Student: The target is TcrX, a putative transcriptional regulatory protein from Calidithermus, or possibly one domain of it.

Target sequence: MARVLIIEDGLMIQGYLRRVLRVAGFQVESVLSGEEGLKAVREYRPEVVILDYWLPGANGLTVLSQLKLERPGLPVILLTANDDPEVRREALALGADRFEVKPIDPQRLLDVVQGVLGTASG

Starting minibinder: SEIERRRRRTIKKIEVLIETFIWVLEFLARTGEEDGEEFFREFRRFFRREMRRAFRELEELAEEEEEED

A model of the two together, with the target as the first chain:
């Protein structure tokens, strides 16, 4: 099953995402910062990244830009509590494959993840 | 309106925490995984900690707002 990387500093939300995805059969790794995320992309080579906007030290758009620079074809789902339409536009312009707003239910999460993987595999 | 922006952010975090907690309860009830009790115990601990932090942030913002007035 596909490898998912979660970049999220909230341990509760991170645990939720990991549990839902692992029960569905995904391999899941998670990190607490953008810097750790970039390292994890190189080491674990995830097939999709779930990225939060509010991270320590930098916002998620900066991390998104760096991820796409290193791996342009890597699907990135921005999942955030920040529902500002301007952030959505910037995320999509920087190459985010999906922009989703927290809270996200388990089925929606799975649909989004499977959707970006299905498109890439198709 | 910096304080108000920060307050909205914190309130949104609280909303996310509560909704996620509800969905975890429903998800665990439906799936019945063998390590569900251990997961829920840890998850509940994180939930309490995150909620306390968020309410402290709201208290700090209220104090800052009074000082600006």
């Amino acid at each position: 099953m596909a490898r998912v990387l979660i970049i999220e500093d909230g341990l509760m939300i991170q645990g939720y995402l990991r549990r839902v995805l692992r029960v569905a059969g995904f391999q899941v790794e998670s990190v607490l910062s953008g810097e750790e995320g970039l390292k994890a992309v190189r080491e674990y080579r995830p097939e999709v990244v779930i990225l939060d906007y509010w991270l320590p030290g930098a916002n998620g758009l900066t991390v998104l830009s760096q991820l796409k620079l290193e791996r342009p074809g890597l699907p990135v789902i921005l999942l955030t509590a920040n529902d500002d339409p301007e952030v959505r536009r910037e995320a999509l312009a920087l190459g985010a494959d999906r922009f989703e707003v927290k809270p996200i239910d388990p089925q929606r999460l799975l649909d989004v993840v499977q959707g970006v993987l299905g498109t890439a595999s198709g | 309106s910096e304080i108000e922006r920060r307050r909205r952010r914190t309130i949104k975090k609280i909303e996310v925490l509560i909704e996620t907690f509800i969905w975890v309860l429903e998800f665990l009830a439906r799936t019945g995984e063998e390590d569900g009790e251990e997961f829920f115990r840890e998850f509940r601990r994180f939930f309490r900690r995150e909620m306390r932090r968020a309410f402290r942030e709201l208290e700090e913002l209220a104090e800052e707002e009074e000082e600006e007035d």

All structures and effects on binding here are computed, not measured.

Is binding to the target preserved in the E19F mutant?

Tutor: No, it's predicted to be reduced. The binder's Glu19, in the first helix, rests against Pro103 in a target loop. Phenylalanine can suit a proline neighbour, but this mutant has no reliable modelled pose, so the cause is unclear. The starting sequence remains the working design.

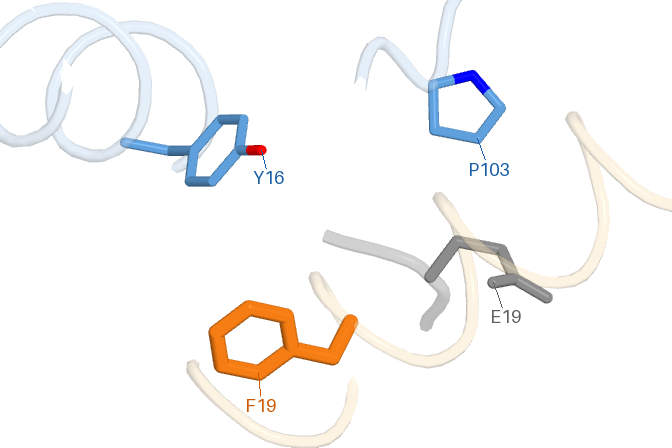
E19F near target Tyr16 and Pro103, with the old side chain gray, the new one orange and target residues blue. Throughout, dashed lines are the polar contacts of just the one model drawn; the text follows the consensus of the predictions, so the two can differ.

Student: Will the target be bound less tightly after E33S?

Tutor: No, about equally tightly in the prediction. Glu33, in the binder's loop, lies against target Arg19 and Val23. Those contacts may be dispensable, though the serine mutant's placement is too uncertain to tell. Glu33 stays.

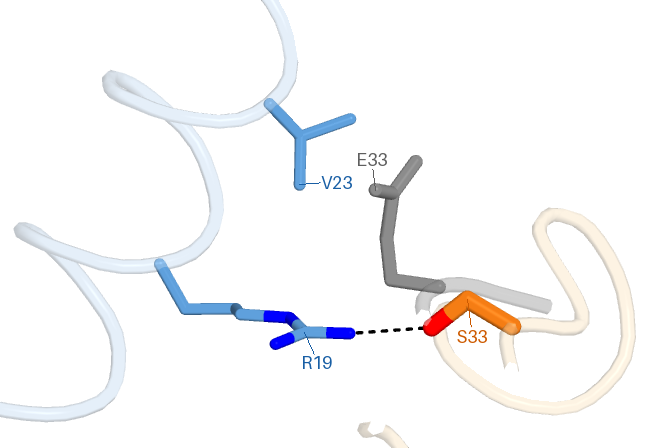
E33S beside target Arg19 and Val23.

Student: I need a binder at least as good as the working design. Does F47I clear that bar?

Tutor: No, it's predicted to fall short. Phe47, in the binder's second helix, packs against target Met12. Isoleucine is also hydrophobic, but may lack the reach and flat face that suit methionine. No dependable pose emerges to check that.

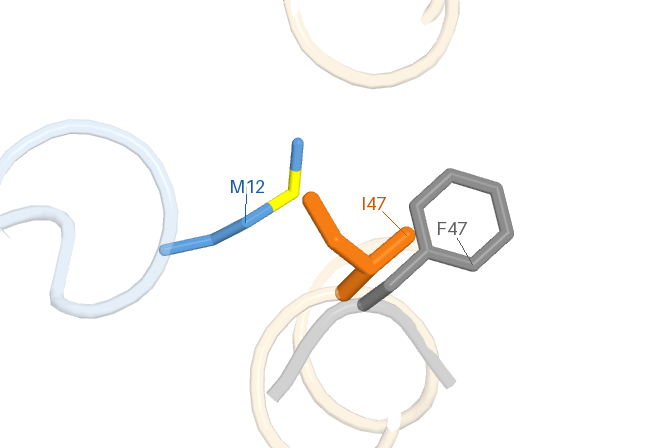
F47I, overlaid on the earlier design's pose, with target Met12.

Student: Explain what D35E does to binding.

Tutor: It's predicted to impair it. The binder's loop residue Asp35 forms a salt bridge with target Arg19. Glutamate keeps the charge but adds a carbon, so the pairing may depend on length, although the mutant's pose is unresolved.

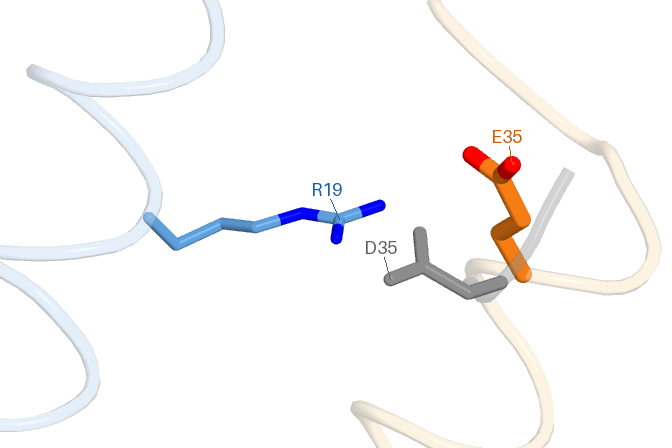
D35E, overlaid on the earlier design's pose, with target Arg19.

Student: Would E50F disrupt binding?

Tutor: Yes, weaker binding is expected. Glu50, in the binder's second helix, only grazes target Gly10, Leu11 and Met12, where a loop enters a helix. An acid may suit the exposed backbone there better than a bulky ring, but the mutant can't be placed with confidence.

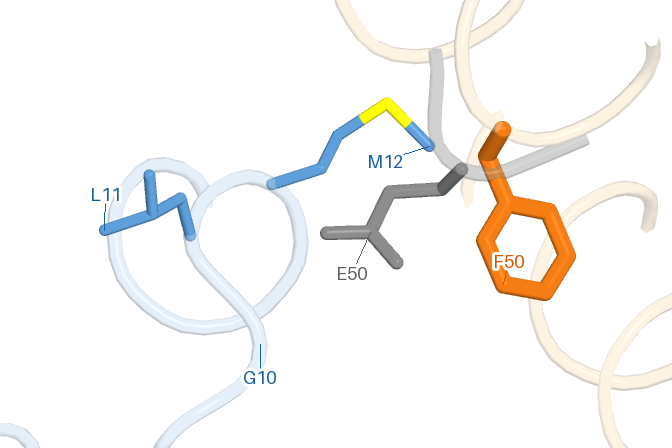
E50F near target Gly10, Leu11 and Met12.

Student: Does the F47V mutant preserve binding?

Tutor: No, modelled binding drops, again without a trustworthy pose. Valine is smaller still than isoleucine, and both branch close to the backbone. Together they suggest that hydrophobicity alone can't replace the binder's Phe47 against target Met12.

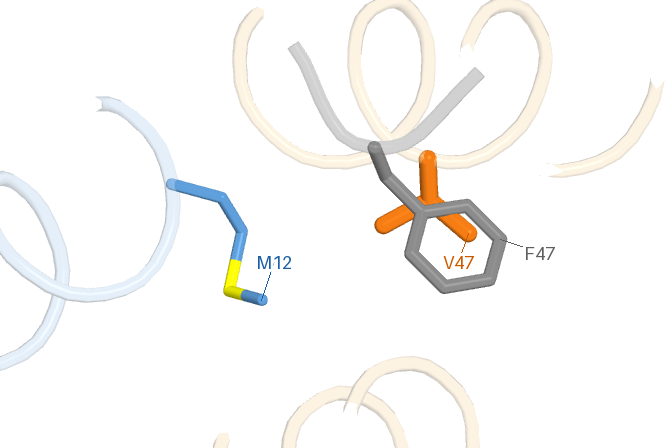
F47V beside target Met12.

Student: Will the target be held less tightly after F43Y?

Tutor: Yes, less tightly, as predicted. Phe43, in the binder's second helix, contacts target Met12 and Tyr16. Tyrosine adds a hydroxyl that could be costly to bury there, though the uncertain pose leaves that a guess.

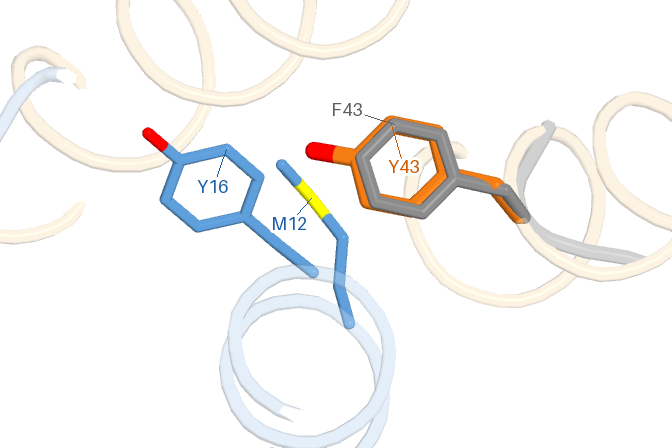
F43Y, overlaid on the earlier design's pose, with target Met12 and Tyr16.

Student: Is K12L at least as good as the working design?

Tutor: No, its computed binding falls short. Lys12, in the binder's first helix, leans on Ala81 in a target loop. Leucine is shorter and can't donate side-chain hydrogen bonds, which may matter beside exposed backbone. No convincing pose is found, and the working design is still the starting sequence.

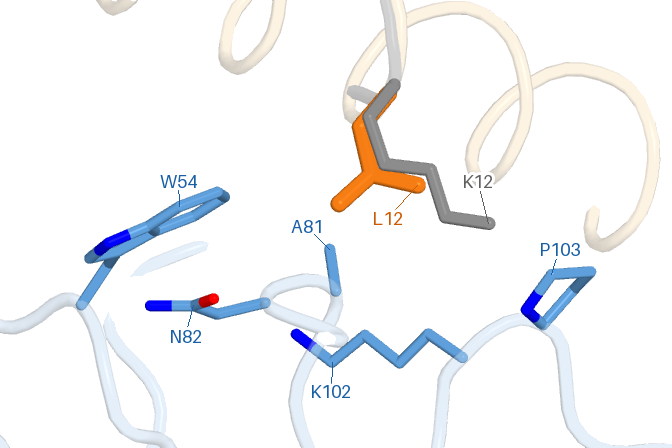
K12L, overlaid on the earlier design's pose, near target Trp54, Ala81, Lys102 and Pro103.

Student: What does L17R do to binding?

Tutor: It greatly enhances predicted binding. The binder's Leu17, in the first helix, packs against target Met12, and Arg17 does the same, plausibly through its hydrocarbon stem. The binder's Lys13 also gains contact with target Trp54. These modest changes don't explain so large a gain. L17R joins the working design.

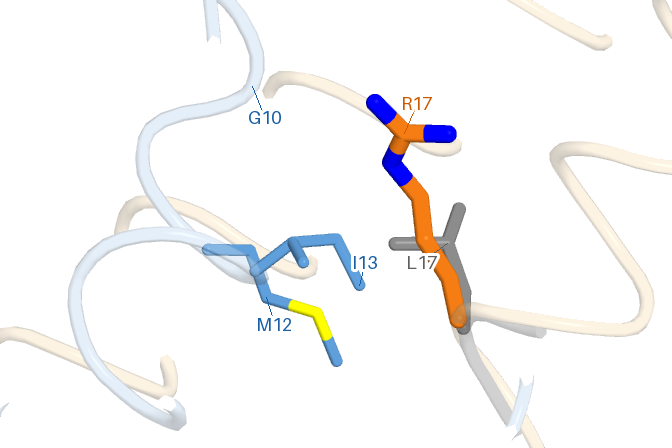
L17R beside target Gly10, Met12 and Ile13.

Student: Would F27Y disrupt binding?

Tutor: Yes, it's predicted to. Phe27, in the binder's first helix, nestles against target Arg19, Val20, Val23 and Pro106, whereas Tyr27 keeps only Pro106. The binder's Glu33 gains a salt bridge to Arg19, but its Trp23 loses target Tyr16. The hydroxyl probably fits poorly in this largely nonpolar patch, so Phe27 stays.

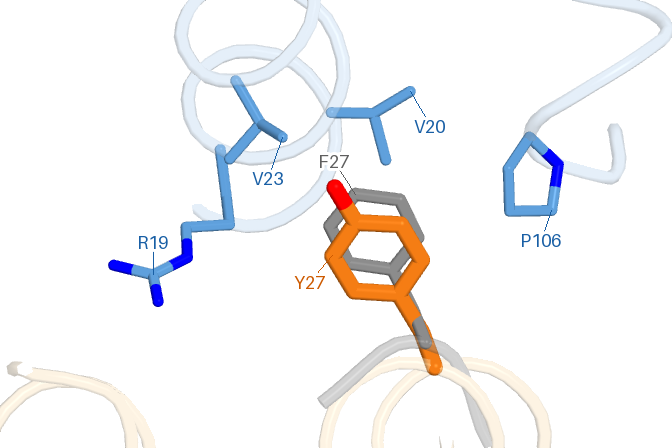
F27Y among target Arg19, Val20, Val23 and Pro106.

Student: Is binding preserved with D35S?

Tutor: No, it's expected to weaken. The binder's Asp35 loses its salt bridge, as Ser35 merely brushes target Arg19, and the binder's Glu33 stops packing against that arginine too. Taken with D35E, this suggests the position needs both a negative charge and aspartate's length.

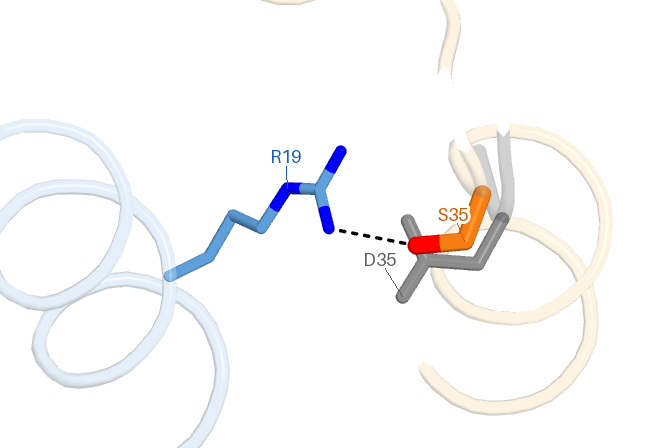
D35S beside target Arg19.

Student: Will the target be bound less tightly after F21L?

Tutor: Yes, less tightly in the model. Phe21, in the binder's first helix, touches target Met12, while Leu21 makes no lasting contact with the target. As at position 47, a smaller aliphatic side chain seems a poor stand-in for the ring.

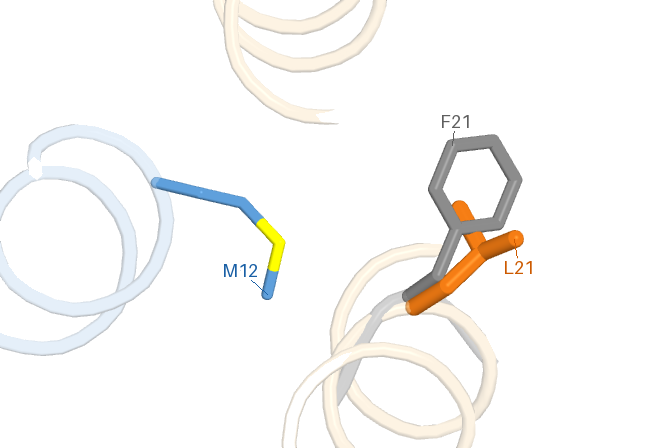
F21L near target Met12.

Student: Does T20K at least match the working design?

Tutor: No, it's predicted to fall far short. Thr20, in the binder's first helix, is tucked against target Met12, Ile13 and Tyr16. Lysine would probably force a long, charged side chain into a tight hydrophobic spot, though no credible pose is available to show it.

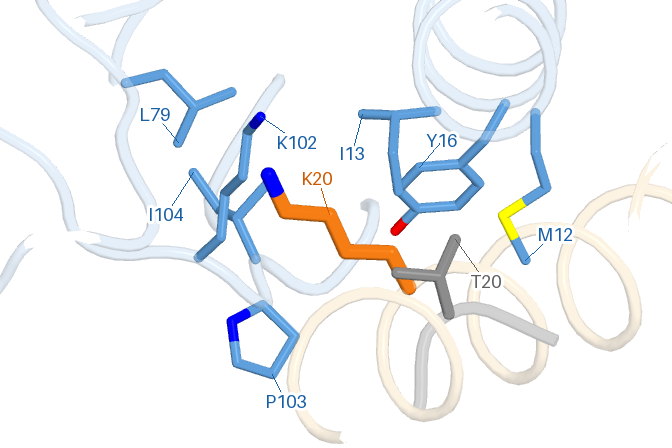
T20K, overlaid on the earlier design's pose, among target residues including Met12, Ile13 and Tyr16.

Student: Explain how E50V affects binding.

Tutor: It impairs predicted binding. In the working design, the binder's Glu50 packs on target Gly10 and hydrogen-bonds to the backbone of Leu11 and Met12. Val50 only skims Met12. Elsewhere, the binder's Phe21 loses Met12 while its Lys12 gains target Ala81. Neither valine nor phenylalanine has a side chain that can cap the start of this target helix, which may explain both results.

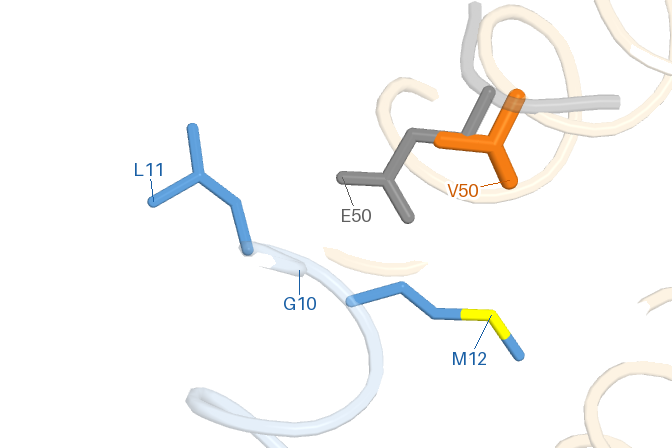
E50V beside target Gly10, Leu11 and Met12.

Student: Would K12R disrupt binding?

Tutor: No, it's predicted to enhance it. In the working design, the binder's Lys12 forms a salt bridge with target Asp83. Arg12 instead hydrogen-bonds to the backbone of target Ala81 and Lys102. Its broad guanidinium group seems able to link these loops in a way that lysine and leucine cannot. K12R is kept alongside L17R.

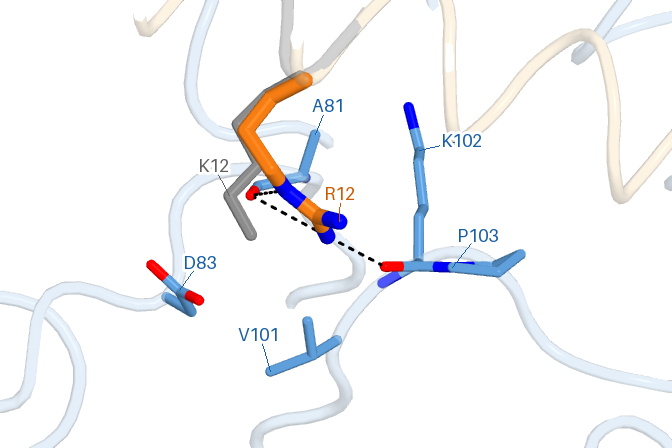
K12R near target Ala81, Asp83 and Lys102.

Student: Is binding preserved in the W23L mutant?

Tutor: Preserved and improved, according to the prediction. Trp23, in the binder's first helix, contacts target Tyr16, Pro103, Ile104 and Asp105, while Leu23 keeps only Tyr16 and Asp105. The binder's Val16 also loses Pro103, and its Glu50 stops packing on Met12. Lost contacts don't explain a gain; perhaps the smaller side chain lets the helix sit more comfortably. W23L is carried forward.

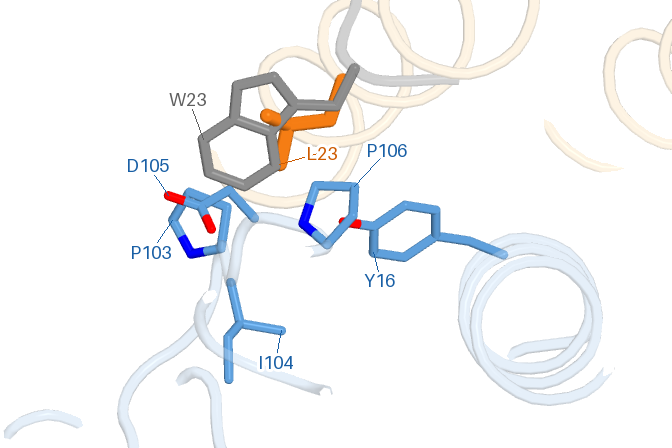
W23L beside target Tyr16 and Pro103 through Pro106.

Student: Which design is best overall?

Tutor: The one combining K12R, L17R and W23L. It's predicted to bind far better than the starting design, and its interface is modelled with confidence.

Final sequence: SEIERRRRRTIRKIEVRIETFILVLEFLARTGEEDGEEFFREFRRFFRREMRRAFRELEELAEEEEEED

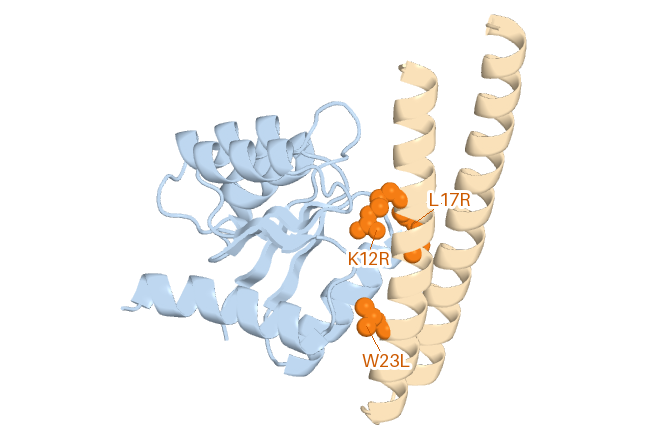
The final complex, with the target pale blue, the binder pale orange and the side chains changed from the start as orange spheres.

Student: So what does this target want from a binder?

Tutor: The predictions favor nonpolar packing along the target helix bearing Met12, Tyr16 and Val20. That means phenylalanine at binder positions 27, 43 and 47, and a compact residue like threonine at 20. Phenylalanine also beats leucine at 21, although it makes no steady target contact in the final model. Arginine is preferred to leucine at 17, beside target Met12 and Ile13, and leucine to tryptophan at 23.

They also favor well-placed polar anchors: the binder's Arg12 on the backbone of target Ala81 and Lys102, its Asp35 paired with target Arg19, and its Glu50 on the backbone of target Leu11 and Met12. Position 33 may be more tolerant.

The predictions argue against lysine at 20 above all, and also against hydroxyls on the rings at 27 and 43, smaller side chains at 21 and 47, glutamate or serine at 35, and hydrophobic replacements at 12, 19 and 50.